# Reshaping a nanobody against a PTS lactose/cellobiose IIA subunit

The target was subunit IIA of a lactose/cellobiose phosphotransferase system (PTS) transporter from the Terrabacteria group. The site was a helical surface where acidic side chains lay among polar and aliphatic ones. Every structure and outcome here was computed, and none was measured.

Target sequence: MVDLQIENIMQIIANAGNAKSEGMEALQYAKKGEFTSAHEHLESANNSLTQAHNAQTKLLSEEASGTKFEVNLITIHSQDHLMNAITFIDLVTEIISILEEKKS

Starting nanobody: QVQLVESGGGLVQPGGSLRLSCAASGFNFKLYPMYWVRQPPGKGLEWVSGITLLKGTTIYADSVEGRFTIIRDNDKKMVYLQMTSLKTEDTAVYYCAKGRVFFRYGYLDYEGQGTQVTVSS

Structure prediction before any mutation:
């Protein structure tokens, strides 16, 4: 149980971080008008978010089944990363959508 | 602005199949994840399936995995839900939604009245 919790927490942190990095890349390409590259990076960012969500779901499913997880700073930190990445990617998607509409 | 119009519901026997459709307009469809949610009789909204932007990675609630398939057509701005091996528990009003993969609690973006699916002998 402890090892599974740590593994999923690290998956959340790593994938949330990668999603933000890919979102930053997507935005930079969109600013240059290179929307094919922007879309590829945005898709990669969303794939990373899906993996982070899967790790989160595993933790939630086990807690709902009666497993008691320890609340500590690393667990809380993983939630910060996930929430920040999700919000960031949603905003980047809106900005890219706006930039594409202006170019059409 | 954003408009989502669901269709394809109906009455079907247990074990049967249905294909729901969702026509989308008013936003850059290919860049947003799309979802199906449902409201069973007397219950709250329940997440069913989602598909990510562009080519689309699919995700499913455990209760429908293996039986339902979500599909998007970016050129036609359509989302479909292919339902097979239907059970009485699948009876619900089905809504199409635009939004975020993990935030359905704070994001309910659907248009119209949904489409009724009834699975009954």
């Amino acid at each position: 149980m402890v090892d599974l919790q740590i593994e999923n927490i690290m998956q959340i942190i790593a994938n949330a971080g990668n999603a933000k990095s890919e979102g930053m890349e997507a935005l930079q390409y969109a600013k240059k008008g290179e929307f094919t590259s922007a879309h590829e990076h945005l898709e990669s960012a969303n794939n990373s978010l899906t993996q982070a969500h899967n790790a989160q779901t595993k933790l939630l499913s086990e807690e709902a089944s009666g497993t008691k997880f320890e609340v500590n700073l690393i667990t809380i930190h993983s939630q910060d990363h996930l929430m920040n990445a999700i919000t960031f990617i949603d905003l980047v998607t809106e900005i890219i959508s706006i930039l594409e509409e202006k170019k059409s | 602005q954003v408009q989502l119009v669901e269709s394809g519901g109906g009455l079907v026997q247990p074990g049967g199949s249905l294909r729901l459709s969702c026509a989308a307009s008013g936003f850059n469809f290919k860049l947003y994840p799309m979802y199906w949610v449902r409201q069973p009789p007397g219950k709250g909204l329940e997440w069913v399936s989602g598909i990510t932007l562009l080519k689309g990675t699919t995700i499913y609630a455990d209760s429908v995995e293996g039986r339902f398939t979500i599909i998007r057509d970016n050129d036609k701005k359509m989302v479909y839900l292919q339902m097979t091996s239907l059970k009485t528990e699948d009876t619900a009003v089905y809504y199409c939604a635009k939004g975020r993969v993990f935030f359905r609690y704070g994001y309910l973006d659907y248009e119209g009245q949904g489409t009724q699916v009834t699975v009954s002998s």

Each round made one or more swaps in the parent, the best design up to that point.

## Round 1: L54R

Binder L54, which lay against target H39 and E43, became arginine. Predicted affinity decreased sharply, and no reliable pose emerged. The nearby glutamate might have welcomed a positive charge, but leucine's compact nonpolar shape apparently mattered more.

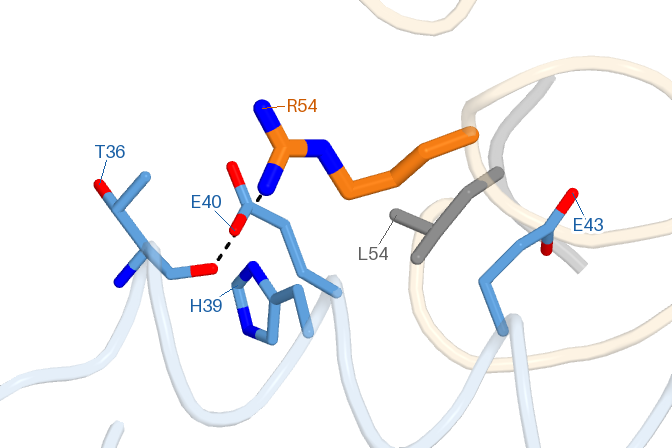
L54R, with the old side chain in gray, the new one in orange, and target T36, H39, E40 and E43 in blue. Here and below, any dashes link polar atoms that lie close in one sampled model; some don't hold up in repeat predictions, and the text doesn't count them.

## Round 2: L31S+Y32L+T52N+R100K

Binder L31 rested on target H39 and S97, while Y32 covered target T93 and hydrogen-bonded to E94. Binder T52 grazed target T50, and R100 formed a salt bridge with target D90. The combination was strongly disfavored by the calculation and could not be placed with confidence. Lost packing was a plausible cause, though no single swap could be blamed.

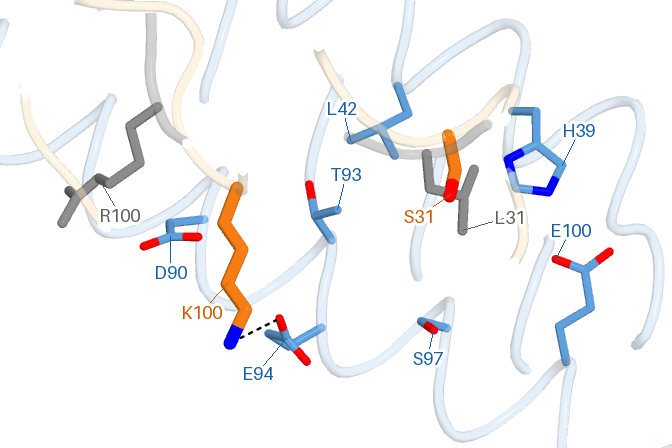
L31S and R100K, with target H39, D90, S97 and their neighbors.

## Round 3: L53G

Glycine replaced binder L53, which had leaned on target L42 and N46. The variant was predicted to bind far worse, and its pose was uncertain. The swap probably removed a hydrophobic anchor and loosened the loop.

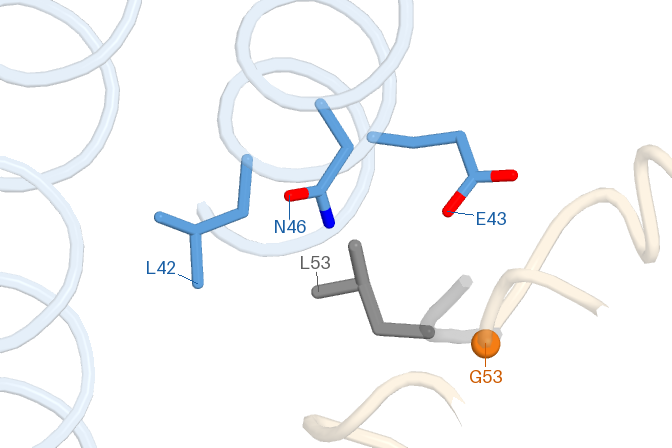
L53G beside target L42, E43 and N46.

## Round 4: K55R

Binder K55, which touched target E43 and made a backbone hydrogen bond with it, became arginine. Predicted affinity was essentially unchanged, so the parent stayed. A salt bridge to target E43 replaced the earlier contacts, seemingly an even trade.

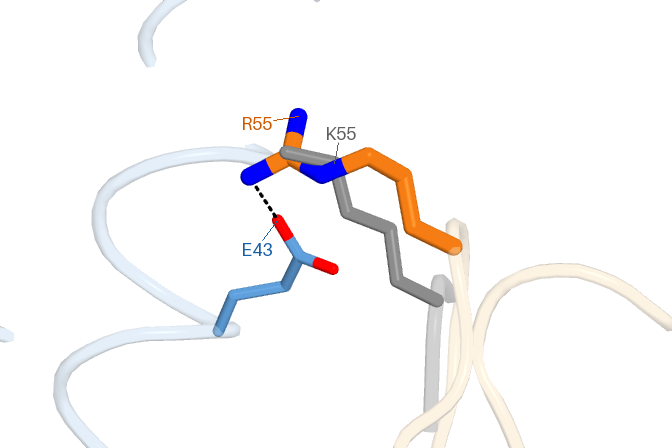
K55R next to target E43.

## Round 5: Y32H

Histidine replaced binder Y32, which lay over target T93 and E94 and hydrogen-bonded to the latter. The calculation had no real preference, and tyrosine was kept. The smaller ring only brushed those residues, suggesting that the tyrosine's hydrogen bond contributed little.

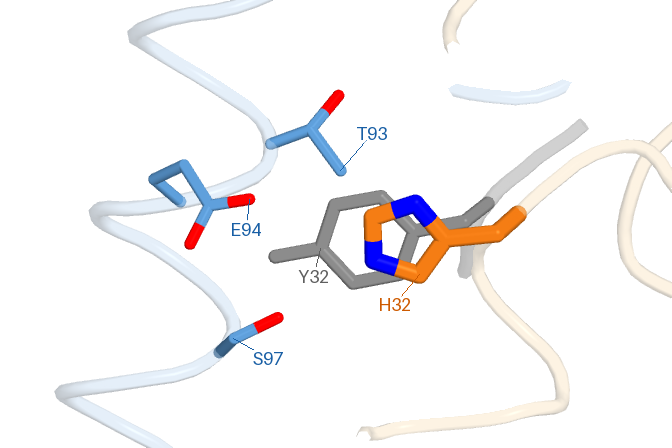
Y32H facing target T93, E94 and S97.

## Round 6: G56R

Binder G56, only just within reach of target E43, became arginine. Predicted affinity increased, and this design became the parent.

R56 formed a salt bridge with target E40 and lay along E43, with which it made a backbone hydrogen bond. Binder T52 and L53 also gained hydrogen bonds to target E43, and binder L31 reached target I96, although L53 let go of target N46. A long cationic side chain probably suited this acidic patch and helped seat the loop.

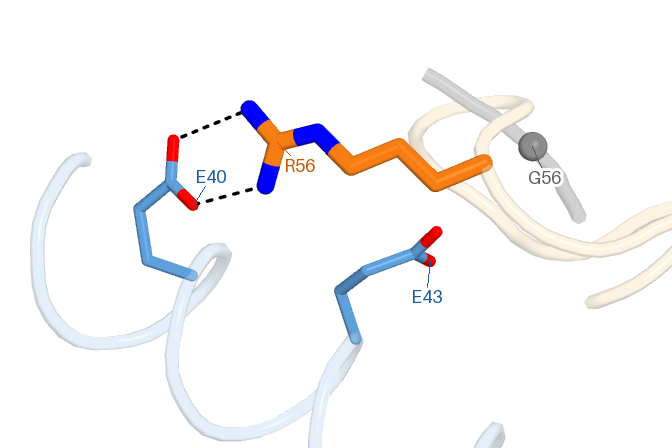
G56R with target E40 and E43, the old binder superimposed on the new pose.

## Round 7: V101G

Binder V101, in contact with target N46 and L49, was cut back to glycine. Predicted affinity held about level, and the swap was not kept. Glycine made no lasting contact, and binder R100 lost its packing against target D90. The contacts did not explain why these losses were tolerated.

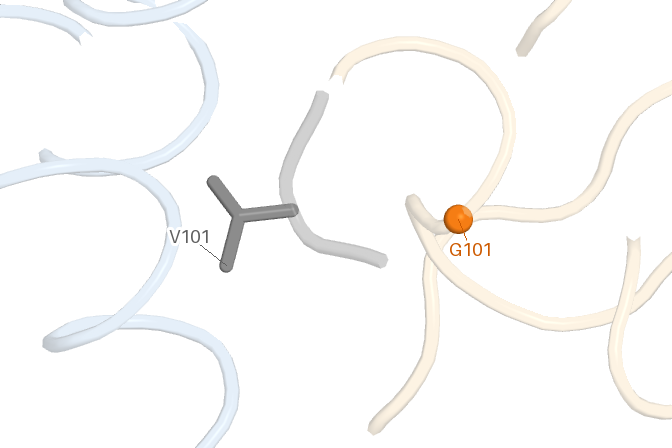
V101G, the old binder superimposed on the new pose, with no target residue near enough to draw.

## Round 8: L53G+L54S+R100S+Y105D

Binder L53 and L54 together covered target H39, E40, L42 and E43, binder R100 paired with target D90, and binder Y105 had no stable partner. Predicted affinity was much lower with these swaps.

The pose shifted. Binder S54 hydrogen-bonded to target E43, but G53 and S100 scarcely reached the surface. The new polar contacts probably could not repay the lost leucine packing and salt bridge.

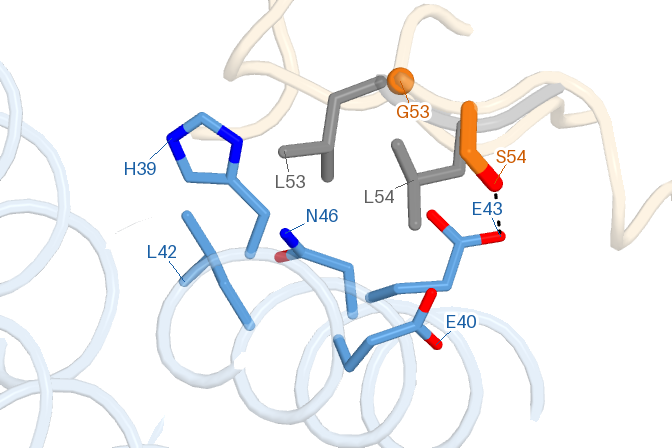
L54S and L53G among target H39, E40, L42, E43 and N46.

## Round 9: Y32G+L53E+K98E+F102M

In the parent, Y32 met target T93 and E94, L53 met target L42 and E43, K98 skimmed target E94, and F102 sat on target T50 and H53. The swaps were predicted to weaken binding greatly, leaving no trustworthy pose. Removing aromatic rings while adding carboxylates near target glutamates probably combined poor packing with repulsion.

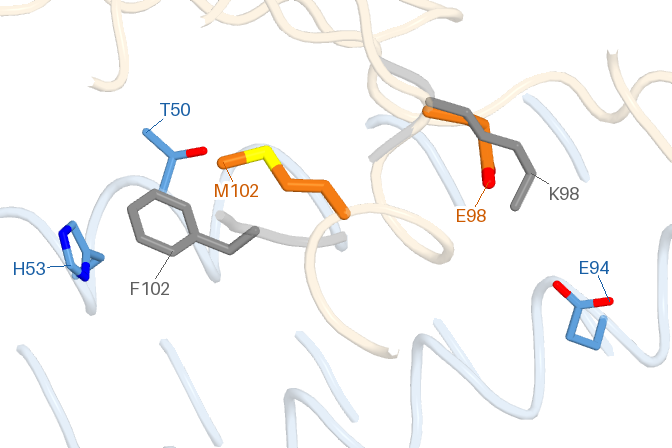
F102M and K98E with target T50, H53 and E94, the variant superimposed on the parent's pose.

## Round 10: L54S+R56G+R100S+V101Y

Binder L54 and R56 engaged the patch around target E40 and E43, R100 bridged to target D90, and V101 touched target N46 and L49. The calculation strongly disfavored this set. In a shifted pose, the salt bridges of the replaced arginines were gone, S54 kept only a backbone hydrogen bond to target E43, and binder Y101 found no steady partner. Several of these losses may have added up.

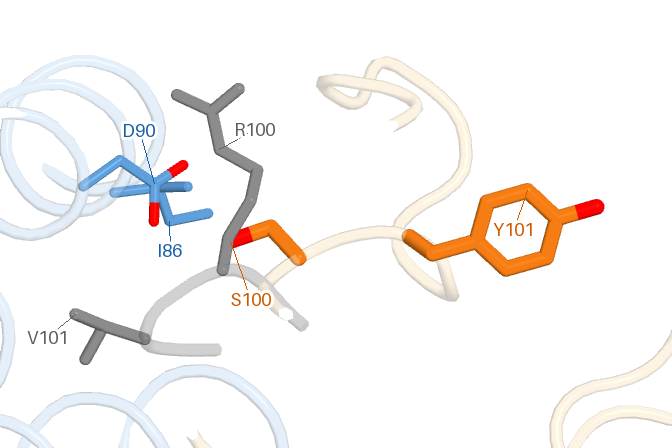
V101Y and R100S with target I86 and D90, the old binder superimposed on the new pose.

## Round 11: L53G

This swap recurred in the R56 parent, where binder L53 contacted target L42 and E43 and made a backbone hydrogen bond to E43. Predicted affinity again decreased steeply, with no dependable pose. The arginine apparently could not compensate for the missing leucine.

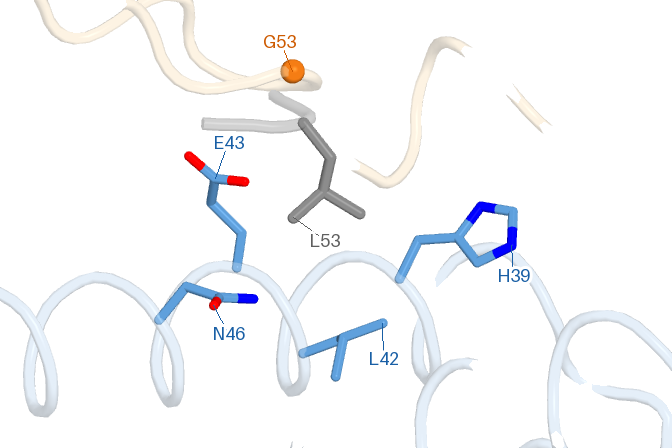
L53G near target H39, L42, E43 and N46.

## Round 12: L54N

Asparagine replaced binder L54, which lay across target H39, E40 and E43. The variant was predicted to bind much worse, and its placement was unresolved. Asparagine is close to leucine in size, so nonpolar character was probably what had been lost.

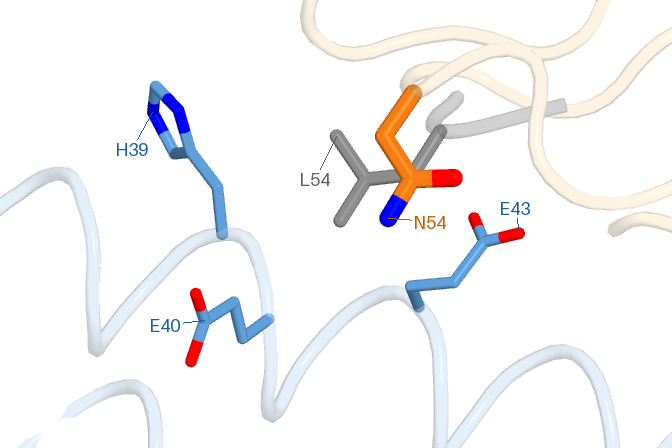
L54N against target H39, E40 and E43.

## Round 13: L54K

The same binder leucine, on target H39, E40 and E43, next became lysine. Predicted affinity was far lower. K54 formed a salt bridge with target E40 and held on to E43, but no longer covered H39. An exposed ion pair was probably a poor substitute for leucine's packing, consistent with the arginine result.

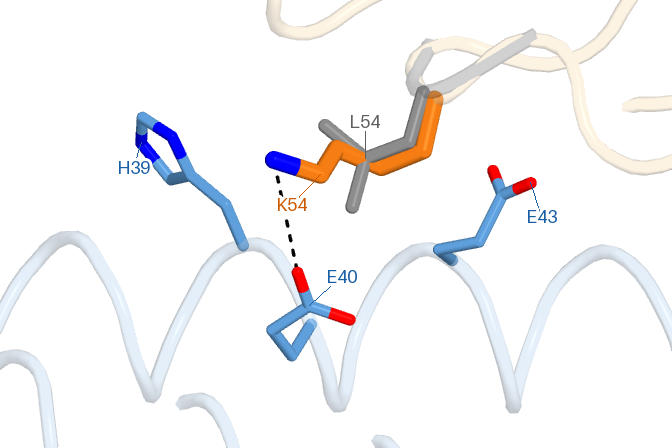
L54K alongside target H39, E40 and E43.

## Round 14: N28L+Y32K+K55R+R104L

Binder N28 hydrogen-bonded to target E100, and Y32 engaged target T93 and E94. Binder K55 only grazed target E43, as R104 did target H53 and M83. Together the swaps were predicted to weaken binding severely.

Yet L28 settled on target S97 and E100, and binder K32 and K30 formed salt bridges with target E94 and E100, respectively. The contacts gave no clear explanation, though losing the ring at binder position 32 may have contributed.

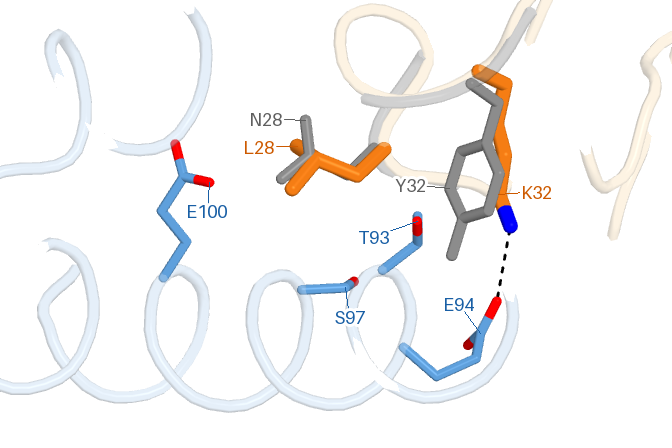
Y32K and N28L with target T93, E94, S97 and E100.

## Round 15: I59R

Binder I59, in marginal contact with target T50, became arginine. Predicted affinity decreased. R59 made fuller contact with that threonine but gained no acidic partner, so its charge may have been a cost without a return.

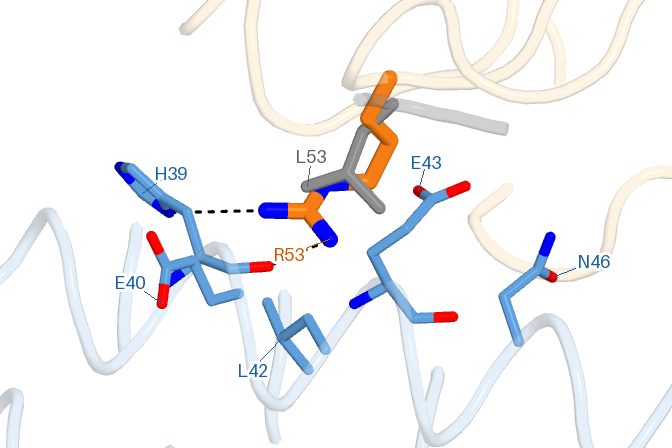
I59R near target T50 and N54.

## Round 16: Y32F+V101G+F103L+Y105H

Binder Y32 touched target T93 and hydrogen-bonded to E94, while V101 lay on target N46 and L49.Two single swaps came before this combination, however, and the last two headings and the last caption are out of step: round 15 was L53R, round 16 was I59R, and the combination was round 17. They follow in their true order.

## Round 15: L53R

Arginine replaced binder L53, which rested on target L42 and E43. The calculation heavily disfavored it, and no credible pose emerged. Taken with the glycine results, this suggested a need for nonpolar bulk beside target L42.

## Round 16: I59R

Binder I59 had skimmed target T50, and arginine there was predicted to bind worse, as described above. The parent still carried only G56R.

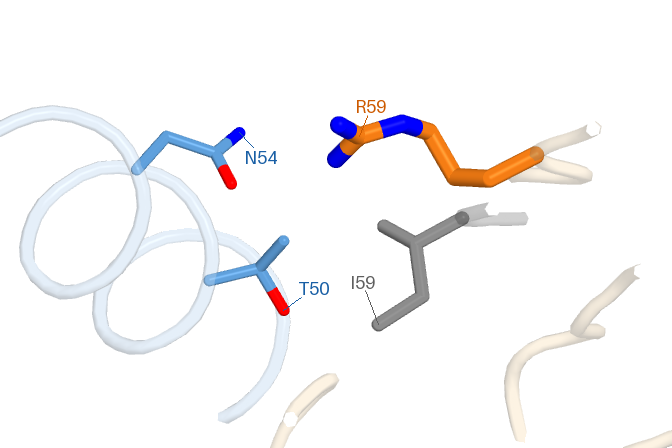
I59R beside target T50 and N54.

## Round 17: Y32F+V101G+F103L+Y105H

Unlike Y32 and V101, binder F103 and Y105 had no persistent target contact in the parent. With all four swapped, predicted affinity was higher, and this design became the parent.

F32 spread over target T93, E94 and S97. Backbone hydrogen bonds linked binder G101 to target N46 and D90, binder F102 to D90, and binder L103 to N46, while binder R104 gained a salt bridge to D90. Binder L53 reached target H39 but lost its hydrogen bond to E43, and binder T57 lost its bond to target N47. Glycine may have let the loop lie closer, but it had been neutral alone, so the gain belonged to the set.

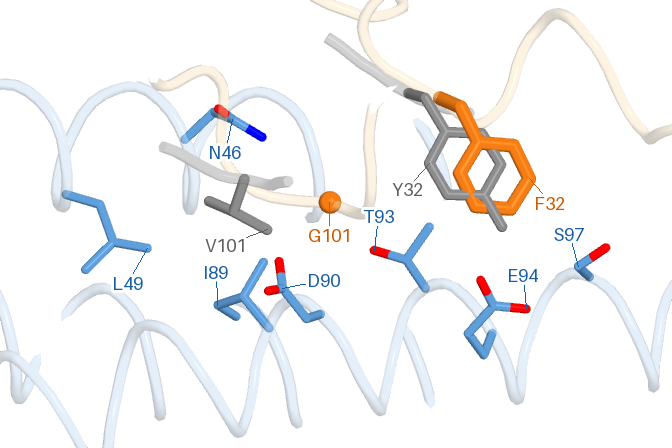
V101G and Y32F with target N46, L49, I89, D90, T93, E94 and S97.

## Round 18: K55Y

Binder K55, at the fringe of target E43, became tyrosine. Predicted affinity decreased greatly, and the pose was no longer well defined. So slight a contact did not explain this, but the earlier tolerance of arginine hinted that a flexible cation suited the position.

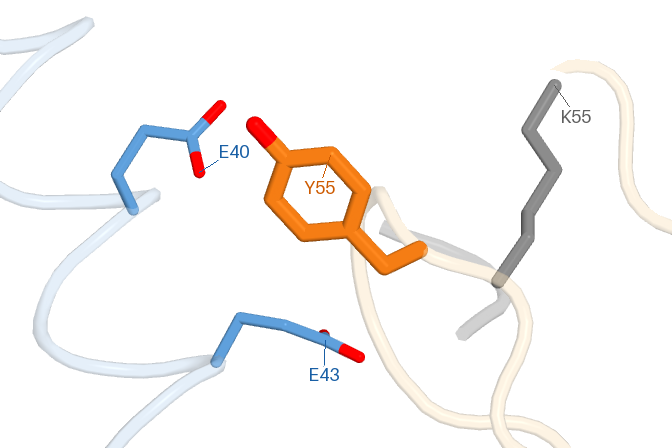
K55Y with target E40 and E43, the variant superimposed on the parent's pose.

## Round 19: L31I

Binder L31, lying against target H39, I96 and S97, became isoleucine. The swap was predicted to strengthen binding and was kept. I31 retained those contacts and added target L42 and T93, probably because branching nearer the backbone filled the space between the helices better.

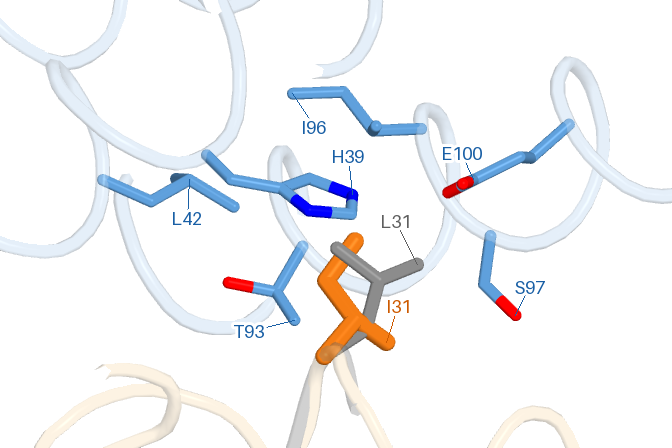
L31I among target H39, L42, T93, I96, S97 and E100.

## The final design: L31I+Y32F+G56R+V101G+F103L+Y105H

The round 19 design was the best overall, with far higher predicted affinity than the start and a confidently modelled interface.

Final sequence: QVQLVESGGGLVQPGGSLRLSCAASGFNFKIFPMYWVRQPPGKGLEWVSGITLLKRTTIYADSVEGRFTIIRDNDKKMVYLQMTSLKTEDTAVYYCAKGRGFLRHGYLDYEGQGTQVTVSS

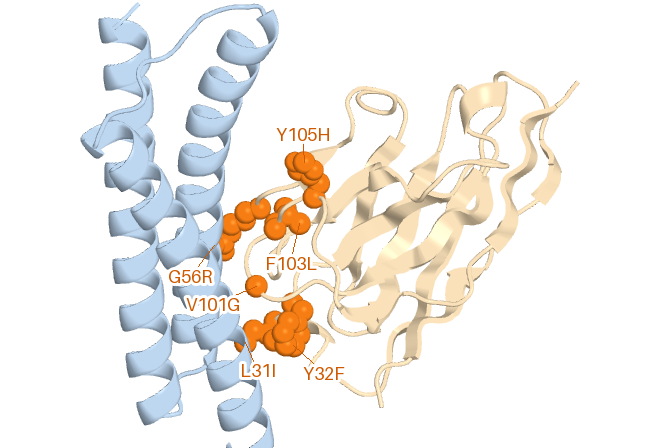
The final complex, with the target in pale blue, the binder in pale orange and the changed side chains as orange spheres.

## What this target wants from a binder

The predictions favored aliphatic packing around target H39 and L42, with isoleucine at binder position 31 and leucines at 53 and 54. Every replacement of those leucines was strongly disfavored, even one that made a salt bridge. At binder position 32, an aromatic ring suited target T93 and E94, and the hydroxyl appeared dispensable.

Positive charge was favored selectively. Binder R56 paired with target E40, binder R100 and R104 met target D90, and binder position 55 accepted lysine or arginine. The best design also used its loop at 101 to 103, beginning with glycine, for backbone hydrogen bonds to target N46 and D90, while binder F102 covered target L49, T50 and I86.

The calculations argued against glycine or charge at binder position 53, polar or charged residues at 54, tyrosine at 55 and arginine at 59. They favored keeping the nonpolar contacts intact and adding charge beside them, within reach of a target carboxylate.